# Fitting a minibinder to PhoP, mutation by mutation

The starting design is a 63-residue minibinder that lays two helices against its target, PhoP, a two-component response regulator involved in phosphate regulation in Acidobacterium capsulatum.

Target sequence: MSDQPRLLCIDDEVIGLKVRRAVLERAGYEVVTAPDGRTGIELFAEQLFDGVVVDFLLPDADGGQVASQLRQIRPEVPVMLLSAYPNLPEEVLQRVDCSVMKGMGTEEFLRSVAAMVKRHPSGEHASR

Starting binder: MSEREKERERLRLAITDVIQHAIDTIAINRFNLDEDEIVELADLSYRIAYRIAEEISERLEKQ

In silico complex, binder last:
């Protein structure tokens, strides 16, 4: 069994996704990517992940809607919302385990991902 | 923090994101970068974008 935490990254923006994938992979994560909400949900249903990073703006849904559907499938897997927007609706923030603004840099992103994954020491569950 | 200070911070973050993304886009589209080079790019582009965003924010506040 791999010791590498496994992440699903849902984002349609190719450049940002390529950068975040590289940053995460170098930090020791296994990364699976999806270009839209539907594909992300299908992969999530078929595979096990230690966490999800979902962009707020997706071509077929917002990231909060995606997060709600992921929670219906496996509520124990933490979901991080990644956004360029500082004023996300409260109802969106309530559907995710944490949120990170893109303009805060890769160090803050990595710290947040590590905190999210570390809170699930028995696999893919949220920390209690 | 006042609503005014929160709005200024939000602006700085937005400017940082836009500038960093532009730098990353040009570099990645023009060069065949490996994983280590992309990570180094991300660190560099963030630091550059942050300094530009900081400078813009400071100058706008003095006016």
């Amino acid at each position: 069994m791999s010791d590498q935490p496994r992440l699903l990254c849902i984002d349609d923006e190719v450049i940002g996704l390529k950068v975040r994938r590289a940053v995460l992979e170098r930090a020791g994560y296994e990364v699976v990517t999806a270009p839209d909400g539907r594909t992300g949900i299908e992969l999530f249903a078929e595979q096990l992940f230690d966490g999800v990073v979902v962009d707020f703006l997706l071509p077929d849904a917002d990231g909060g809607q995606v997060a709600s559907q992921l929670r219906q499938i496996r509520p124990e897997v933490p979901v991080m919302l990644l956004s360029a927007y500082p004023n996300l609706p409260e109802e969106v923030l309530q559907r995710v385990d944490c949120s990170v603004m893109k303009g805060m840099g890769t160090e803050e992103f990595l710290r947040s991902v590590a905190a999210m994954v570390k809170r699930h020491p028995s696999g893919e569950h949220a920390s209690r | 923090m006042s609503e005014r200070e929160k709005e200024r911070e939000r602006l700085r973050l937005a400017i940082t994101d836009v500038i960093q993304h532009a730098i990353d886009t040009i570099a990645i589209n023009r060069f065949n970068l490996d994983e280590d080079e992309i990570v180094e790019l991300a660190d560099l582009s963030y630091r550059i974008a942050y300094r530009i965003a900081e400078e813009i924010s400071e100058r706008l506040e003095k006016q």

Along the binder's first helix, R10 meets the target's P86 and N87, L13 rests on M101 and M104, H21 hydrogen-bonds to E13, and I28 lies against I15 and K18. On the second, I38 and V39 cover the target helix around V19 and A22, D36 forms a salt bridge with its R26, and Y46 reaches the target's M104 and G105.

All the structures here are computer models, and every effect on binding is predicted from them, not measured.

## 1. I38H

Is I38H bad news for binding? Yes, predicted binding suffers badly. The binder's I38 sits against the target's K18, V19 and A22, and with histidine there the model finds no reliable placement for the binder. A flat, polar ring probably fits poorly on this largely hydrocarbon surface, so I38 stays.

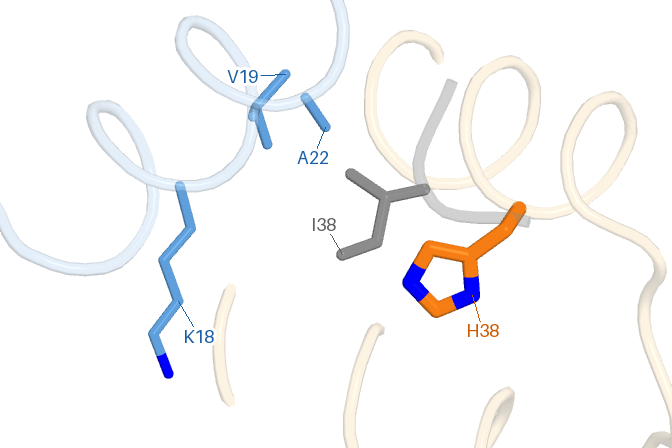
I38H beside the target's K18, V19 and A22, with the old side chain in gray, the new one in orange and target residues in blue. In every panel, a dashed line is a polar contact in that particular model; the text counts only contacts that most of the models share.

## 2. L44V

Is L44V worth making? Not for binding, where little change is expected. Position 44 is on the binder's second helix, but neither leucine nor valine keeps in contact with the target, which likely explains the indifference. The starting design remains the best so far.

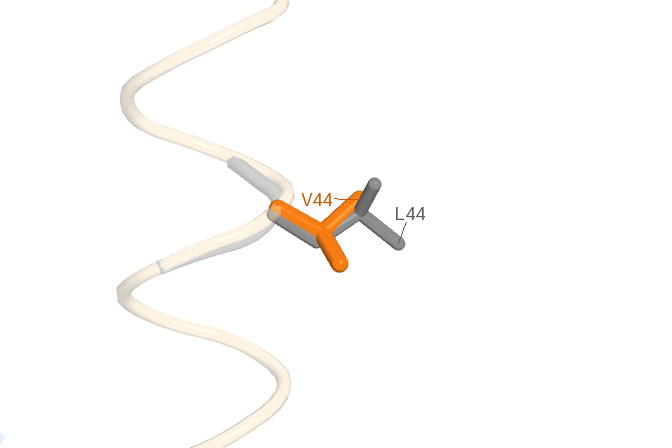
L44V, with no target residue close enough to be drawn.

## 3. R10D/Y46H

Is R10D/Y46H a poorer binder than the best design so far? No, it is predicted to be a better one. The binder's D10 still touches the target's P86 but loses arginine's hydrogen bond to N87. Its H46 keeps tyrosine's contacts with the target's M104 and G105 and adds hydrogen bonds to the backbone of G103 and G105.

Glycine leaves the backbone accessible, which may suit a compact polar ring, but this step cannot separate the two mutations. Both are carried forward.

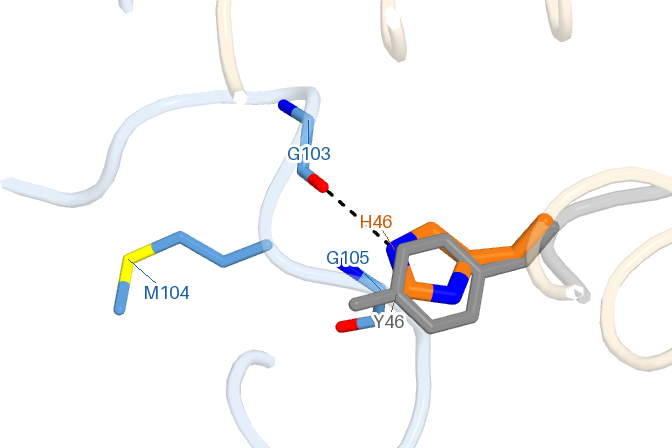
Y46H with the target's G103, M104 and G105.

## 4. L13V

Can we make L13V without losing binding? Yes, binding is expected to hold steady. On the binder's first helix, valine keeps leucine's contacts with the target's M101 and M104 and also touches G103. Either hydrophobic side chain seems to satisfy the methionines, and without a gain, L13 stays.

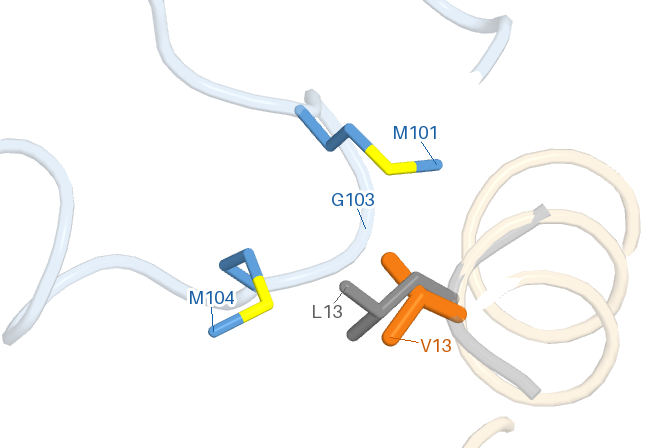
L13V with the target's M101, G103 and M104.

## 5. E35D/I38L

How does E35D/I38L rate as a modification? Neutral, by prediction. The binder's D35, like E35, touches the target's A22 and sits near the similarly charged E25. Its L38 holds the target's K18 and A22 but lets go of V19. Elsewhere, binder D24 also loses target V19, while binder H21 picks up target I15. These shifts may be minor or may cancel, and neither mutation is kept.

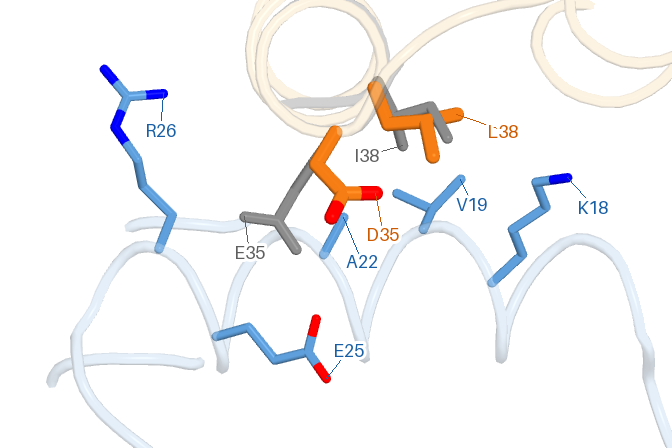
E35D/I38L with the target's K18, V19, A22, E25 and R26.

## 6. H21N

Would one expect H21N to bind less well than the best design so far? Yes, weaker binding is predicted. The binder's H21 both rests against and hydrogen-bonds to E13 in a target loop, whereas asparagine only grazes E13, I15 and G16. Asparagine can donate hydrogen bonds too, but is probably too short to do so here. H21 stays.

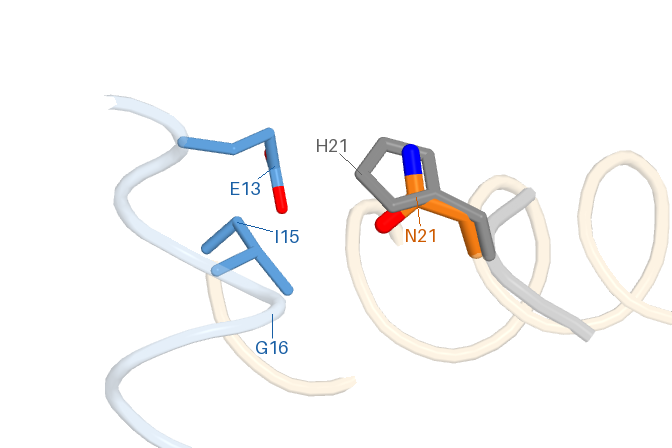
H21N with the target's E13, I15 and G16.

## 7. I28H/I38V

Does I28H/I38V spell trouble for binding? Yes, a large loss is predicted. The binder's H28 still meets the target's I15 and K18, but with a polar ring in place of hydrocarbon. Its smaller V38 keeps the target's V19 while losing K18 and A22, and binder D24 slips off V19. Poorer hydrophobic packing at either position could be responsible, and both isoleucines stay.

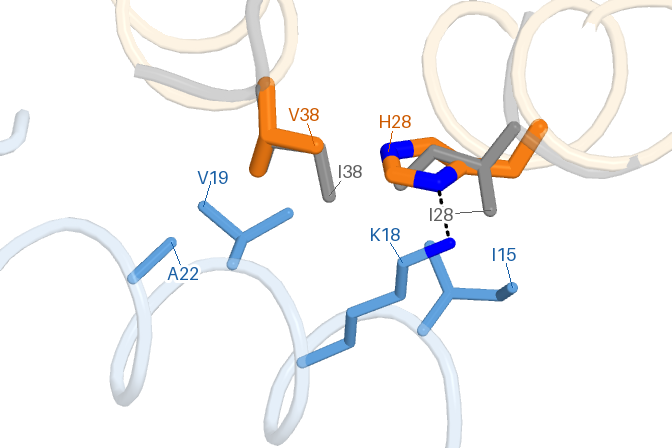
I28H/I38V with the target's I15, K18, V19 and A22.

## 8. I38L/V39Q

Would I38L/V39Q be worthwhile? Probably not, since binding is predicted to fall sharply. The binder's V39 lies against the target's A22, V23 and R26, next to the patch under I38, and the variant cannot be placed on the target with confidence. Because I38L is tolerated in step 5, suspicion falls on the longer, polar glutamine, though it is not tested alone. The pair is dropped.

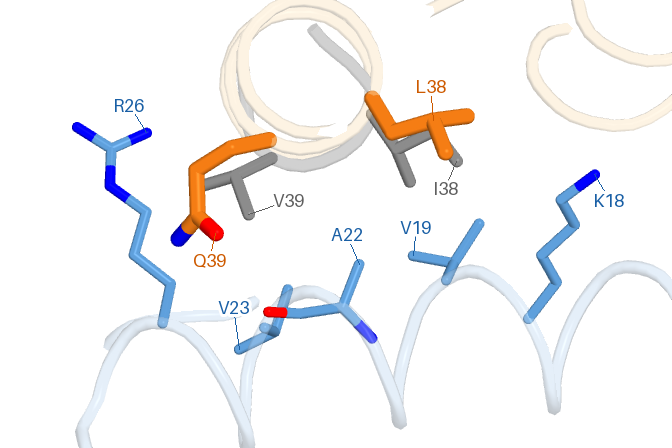
I38L/V39Q laid onto the earlier design's pose, with the target's K18, V19, A22, V23 and R26.

## 9. A42Q

Does A42Q make a poorer binder than the best design so far? Yes, a far poorer one in the prediction. A42, on the binder's second helix, only brushes the target's V19 and T106, yet glutamine there leaves no dependable bound arrangement. A lightly contacting alanine need not mark spare room: its small size may be what lets the helices approach. A42 stays.

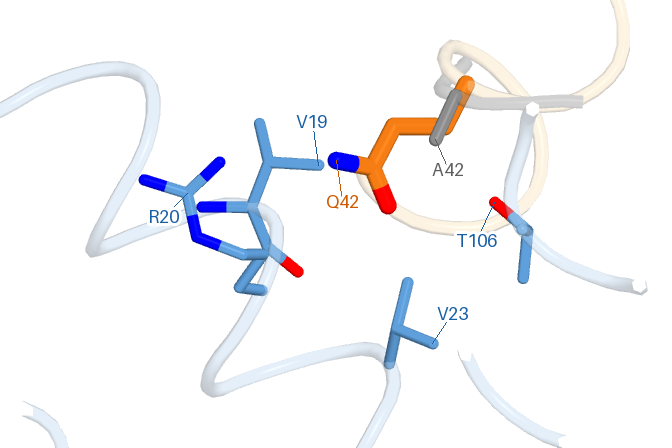
A42Q laid onto the earlier design's pose, with the target's V19, R20, V23 and T106.

## 10. H21M/E35R

Can we adopt H21M/E35R without worrying about binding? No, it is predicted to drop. The binder's M21 spreads over the target's E13, I15 and G16 but gives up the hydrogen bond to E13. Its R35 still touches the target's A22 and now forms a salt bridge with E25. Read alongside step 6, the missing hydrogen bond is the likelier cause. Neither mutation is kept.

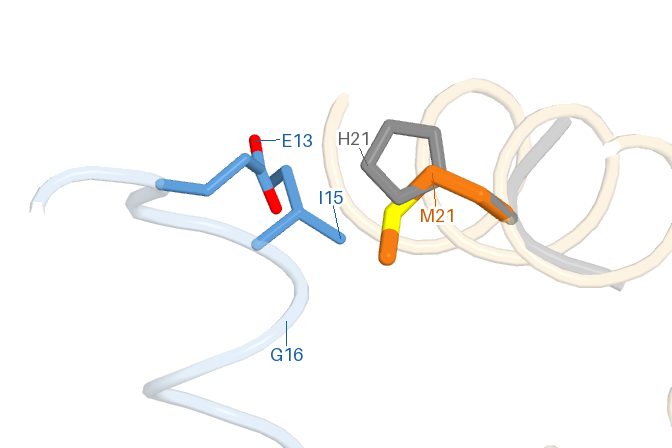
H21M with the target's E13, I15 and G16.

## 11. D17N/H46Y

How should we rate D17N/H46Y? Most likely neutral for predicted binding. The binder's N17 lies against the target's K102, as aspartate does. Restoring tyrosine at 46 keeps contact with the target's M104 and G105 but removes the backbone hydrogen bonds, while binder K6 gains a hydrogen bond to target N87.

Histidine's bonds may therefore be dispensable, or the other changes may compensate for them. The best design so far keeps D17 and H46.

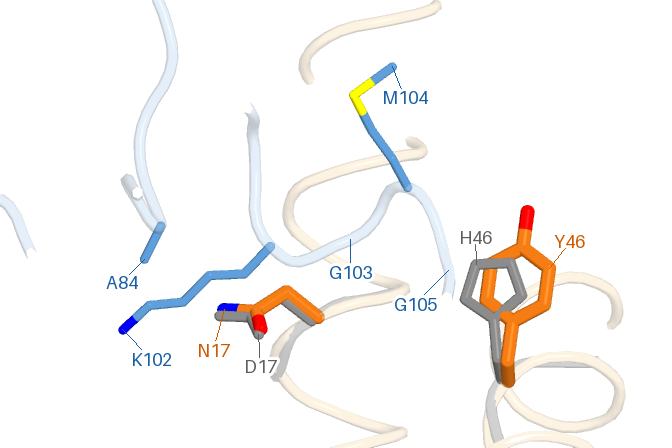
D17N/H46Y with the target's A84, K102, G103, M104 and G105.

## 12. E35K

Should we anticipate weaker binding from E35K? No, comparable binding is expected. Lysine at binder position 35 stays against the target's A22 and replaces a like-charge pairing with a salt bridge to E25. The contacts do not explain why this brings no gain, though water may screen the charges. E35 stays.

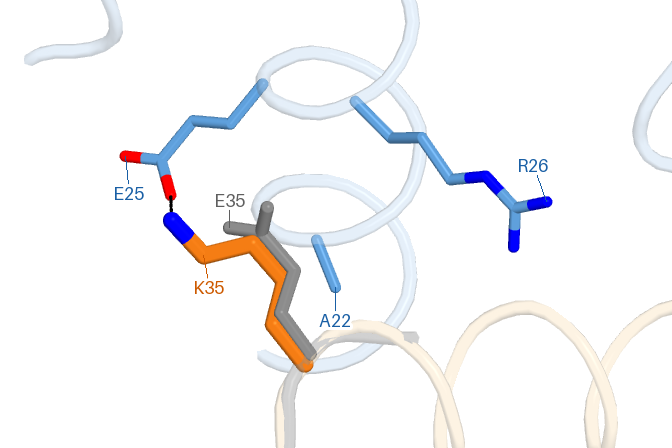
E35K with the target's A22, E25 and R26.

## 13. A14M

Is A14M bad news for the binder? No, good news: predicted binding rises. A14, on the binder's first helix, scarcely reaches the target's A84 and M101, whereas methionine settles against Y85 and P86 in the target loop. Its long, flexible side chain probably buries nonpolar surface on those two rings. A14M joins R10D/Y46H in the best design so far.

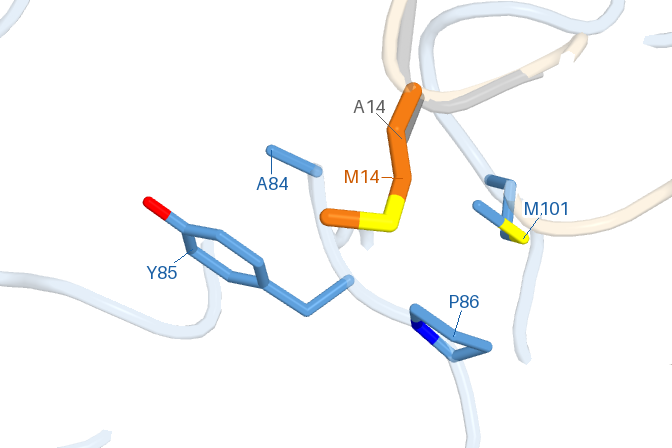
A14M with the target's A84, Y85, P86 and M101.

## 14. D10N/L13V

Is D10N/L13V worth adding? Not for binding, which is expected to stay about level. The binder's N10 touches the target's P86 just as aspartate does, suggesting that the negative charge matters little. Its V13 again adds the target's G103 to M101 and M104, while binder T16 loses its contact with G103. Neither mutation is carried forward.

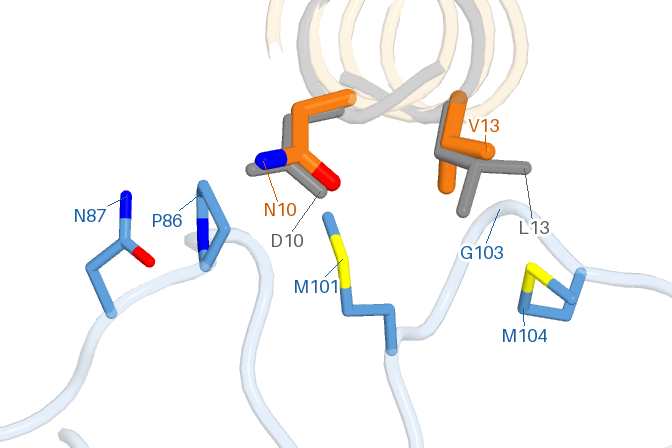
D10N/L13V with the target's P86, N87, M101, G103 and M104.

## 15. D10A/F31Y

Is D10A/F31Y a poorer binder than the best design so far? No, it is predicted to be roughly equivalent. Even alanine at binder position 10 reaches the target's P86, and position 31, in a binder loop, has no lasting target contact with either ring. If R10D contributes in step 3, removing arginine may matter more than adding aspartate. The design is left as it is.

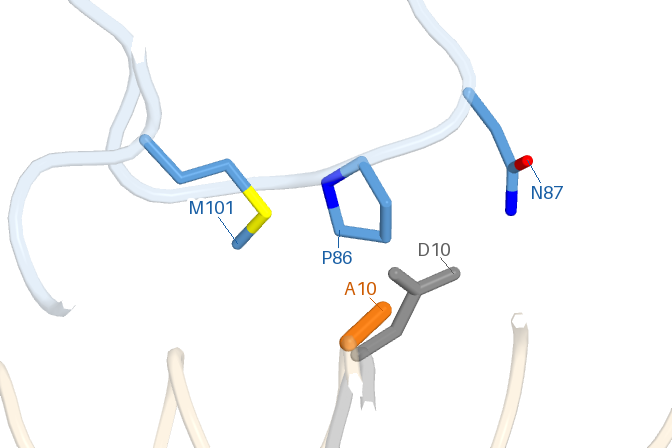
D10A with the target's P86, N87 and M101.

## 16. F31Y

Can we make F31Y alone without sacrificing binding? Yes, predicted binding holds. Tyrosine adds a hydroxyl to the binder's loop but, like phenylalanine, finds no consistent partner on the target. This suggests that D10A in step 15 is also neutral by itself. F31 stays.

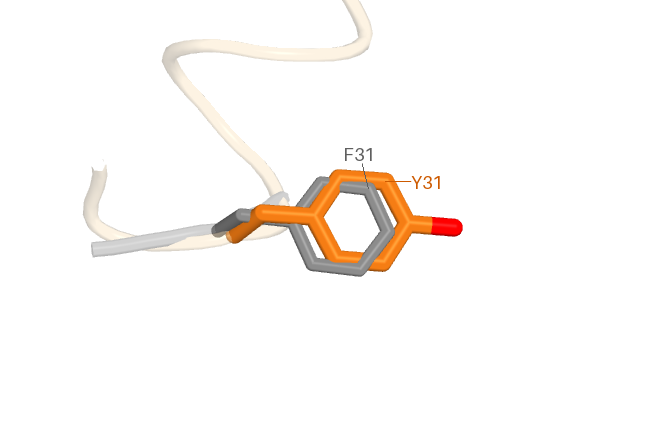
F31Y, with no target residue near enough to be drawn.

## The resulting design and its lessons

The best design overall is R10D/A14M/Y46H, reached in step 13. It is predicted to bind better than the start, with a confidently modelled interface.

Final binder: MSEREKEREDLRLMITDVIQHAIDTIAINRFNLDEDEIVELADLSHRIAYRIAEEISERLEKQ

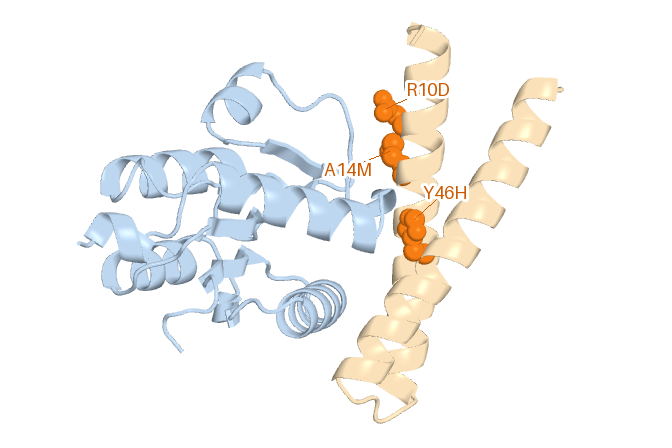
The whole final complex, with the target in pale blue, the binder in pale orange and the side chains of R10D/A14M/Y46H as orange spheres.

Against the target helix running from I15 to R26, the predictions favor aliphatic side chains at binder positions 28, 38 and 39, and a small residue at 42. Every large loss involves a polar substitution in this group, although only I38H and A42Q are tested alone.

On the binder's first helix, they favor histidine at 21 to hydrogen-bond with the target's E13, methionine at 14 to cover Y85 and P86, and leucine or valine at 13 against M101 and M104. Aspartate at binder position 10 and histidine at 46 help as a pair, but neither is shown to be essential: asparagine or alanine can serve at 10, and tyrosine at 46 is tolerated alongside D17N.

The predictions offer little reward for a salt bridge from binder position 35 or for conservative changes at 31 and 44. They favor a binder that reaches the target's Y85 and P86 with a hydrophobic side chain, keeps its hydrogen bond to E13, and avoids bulky polar groups facing the target's V19 and A22.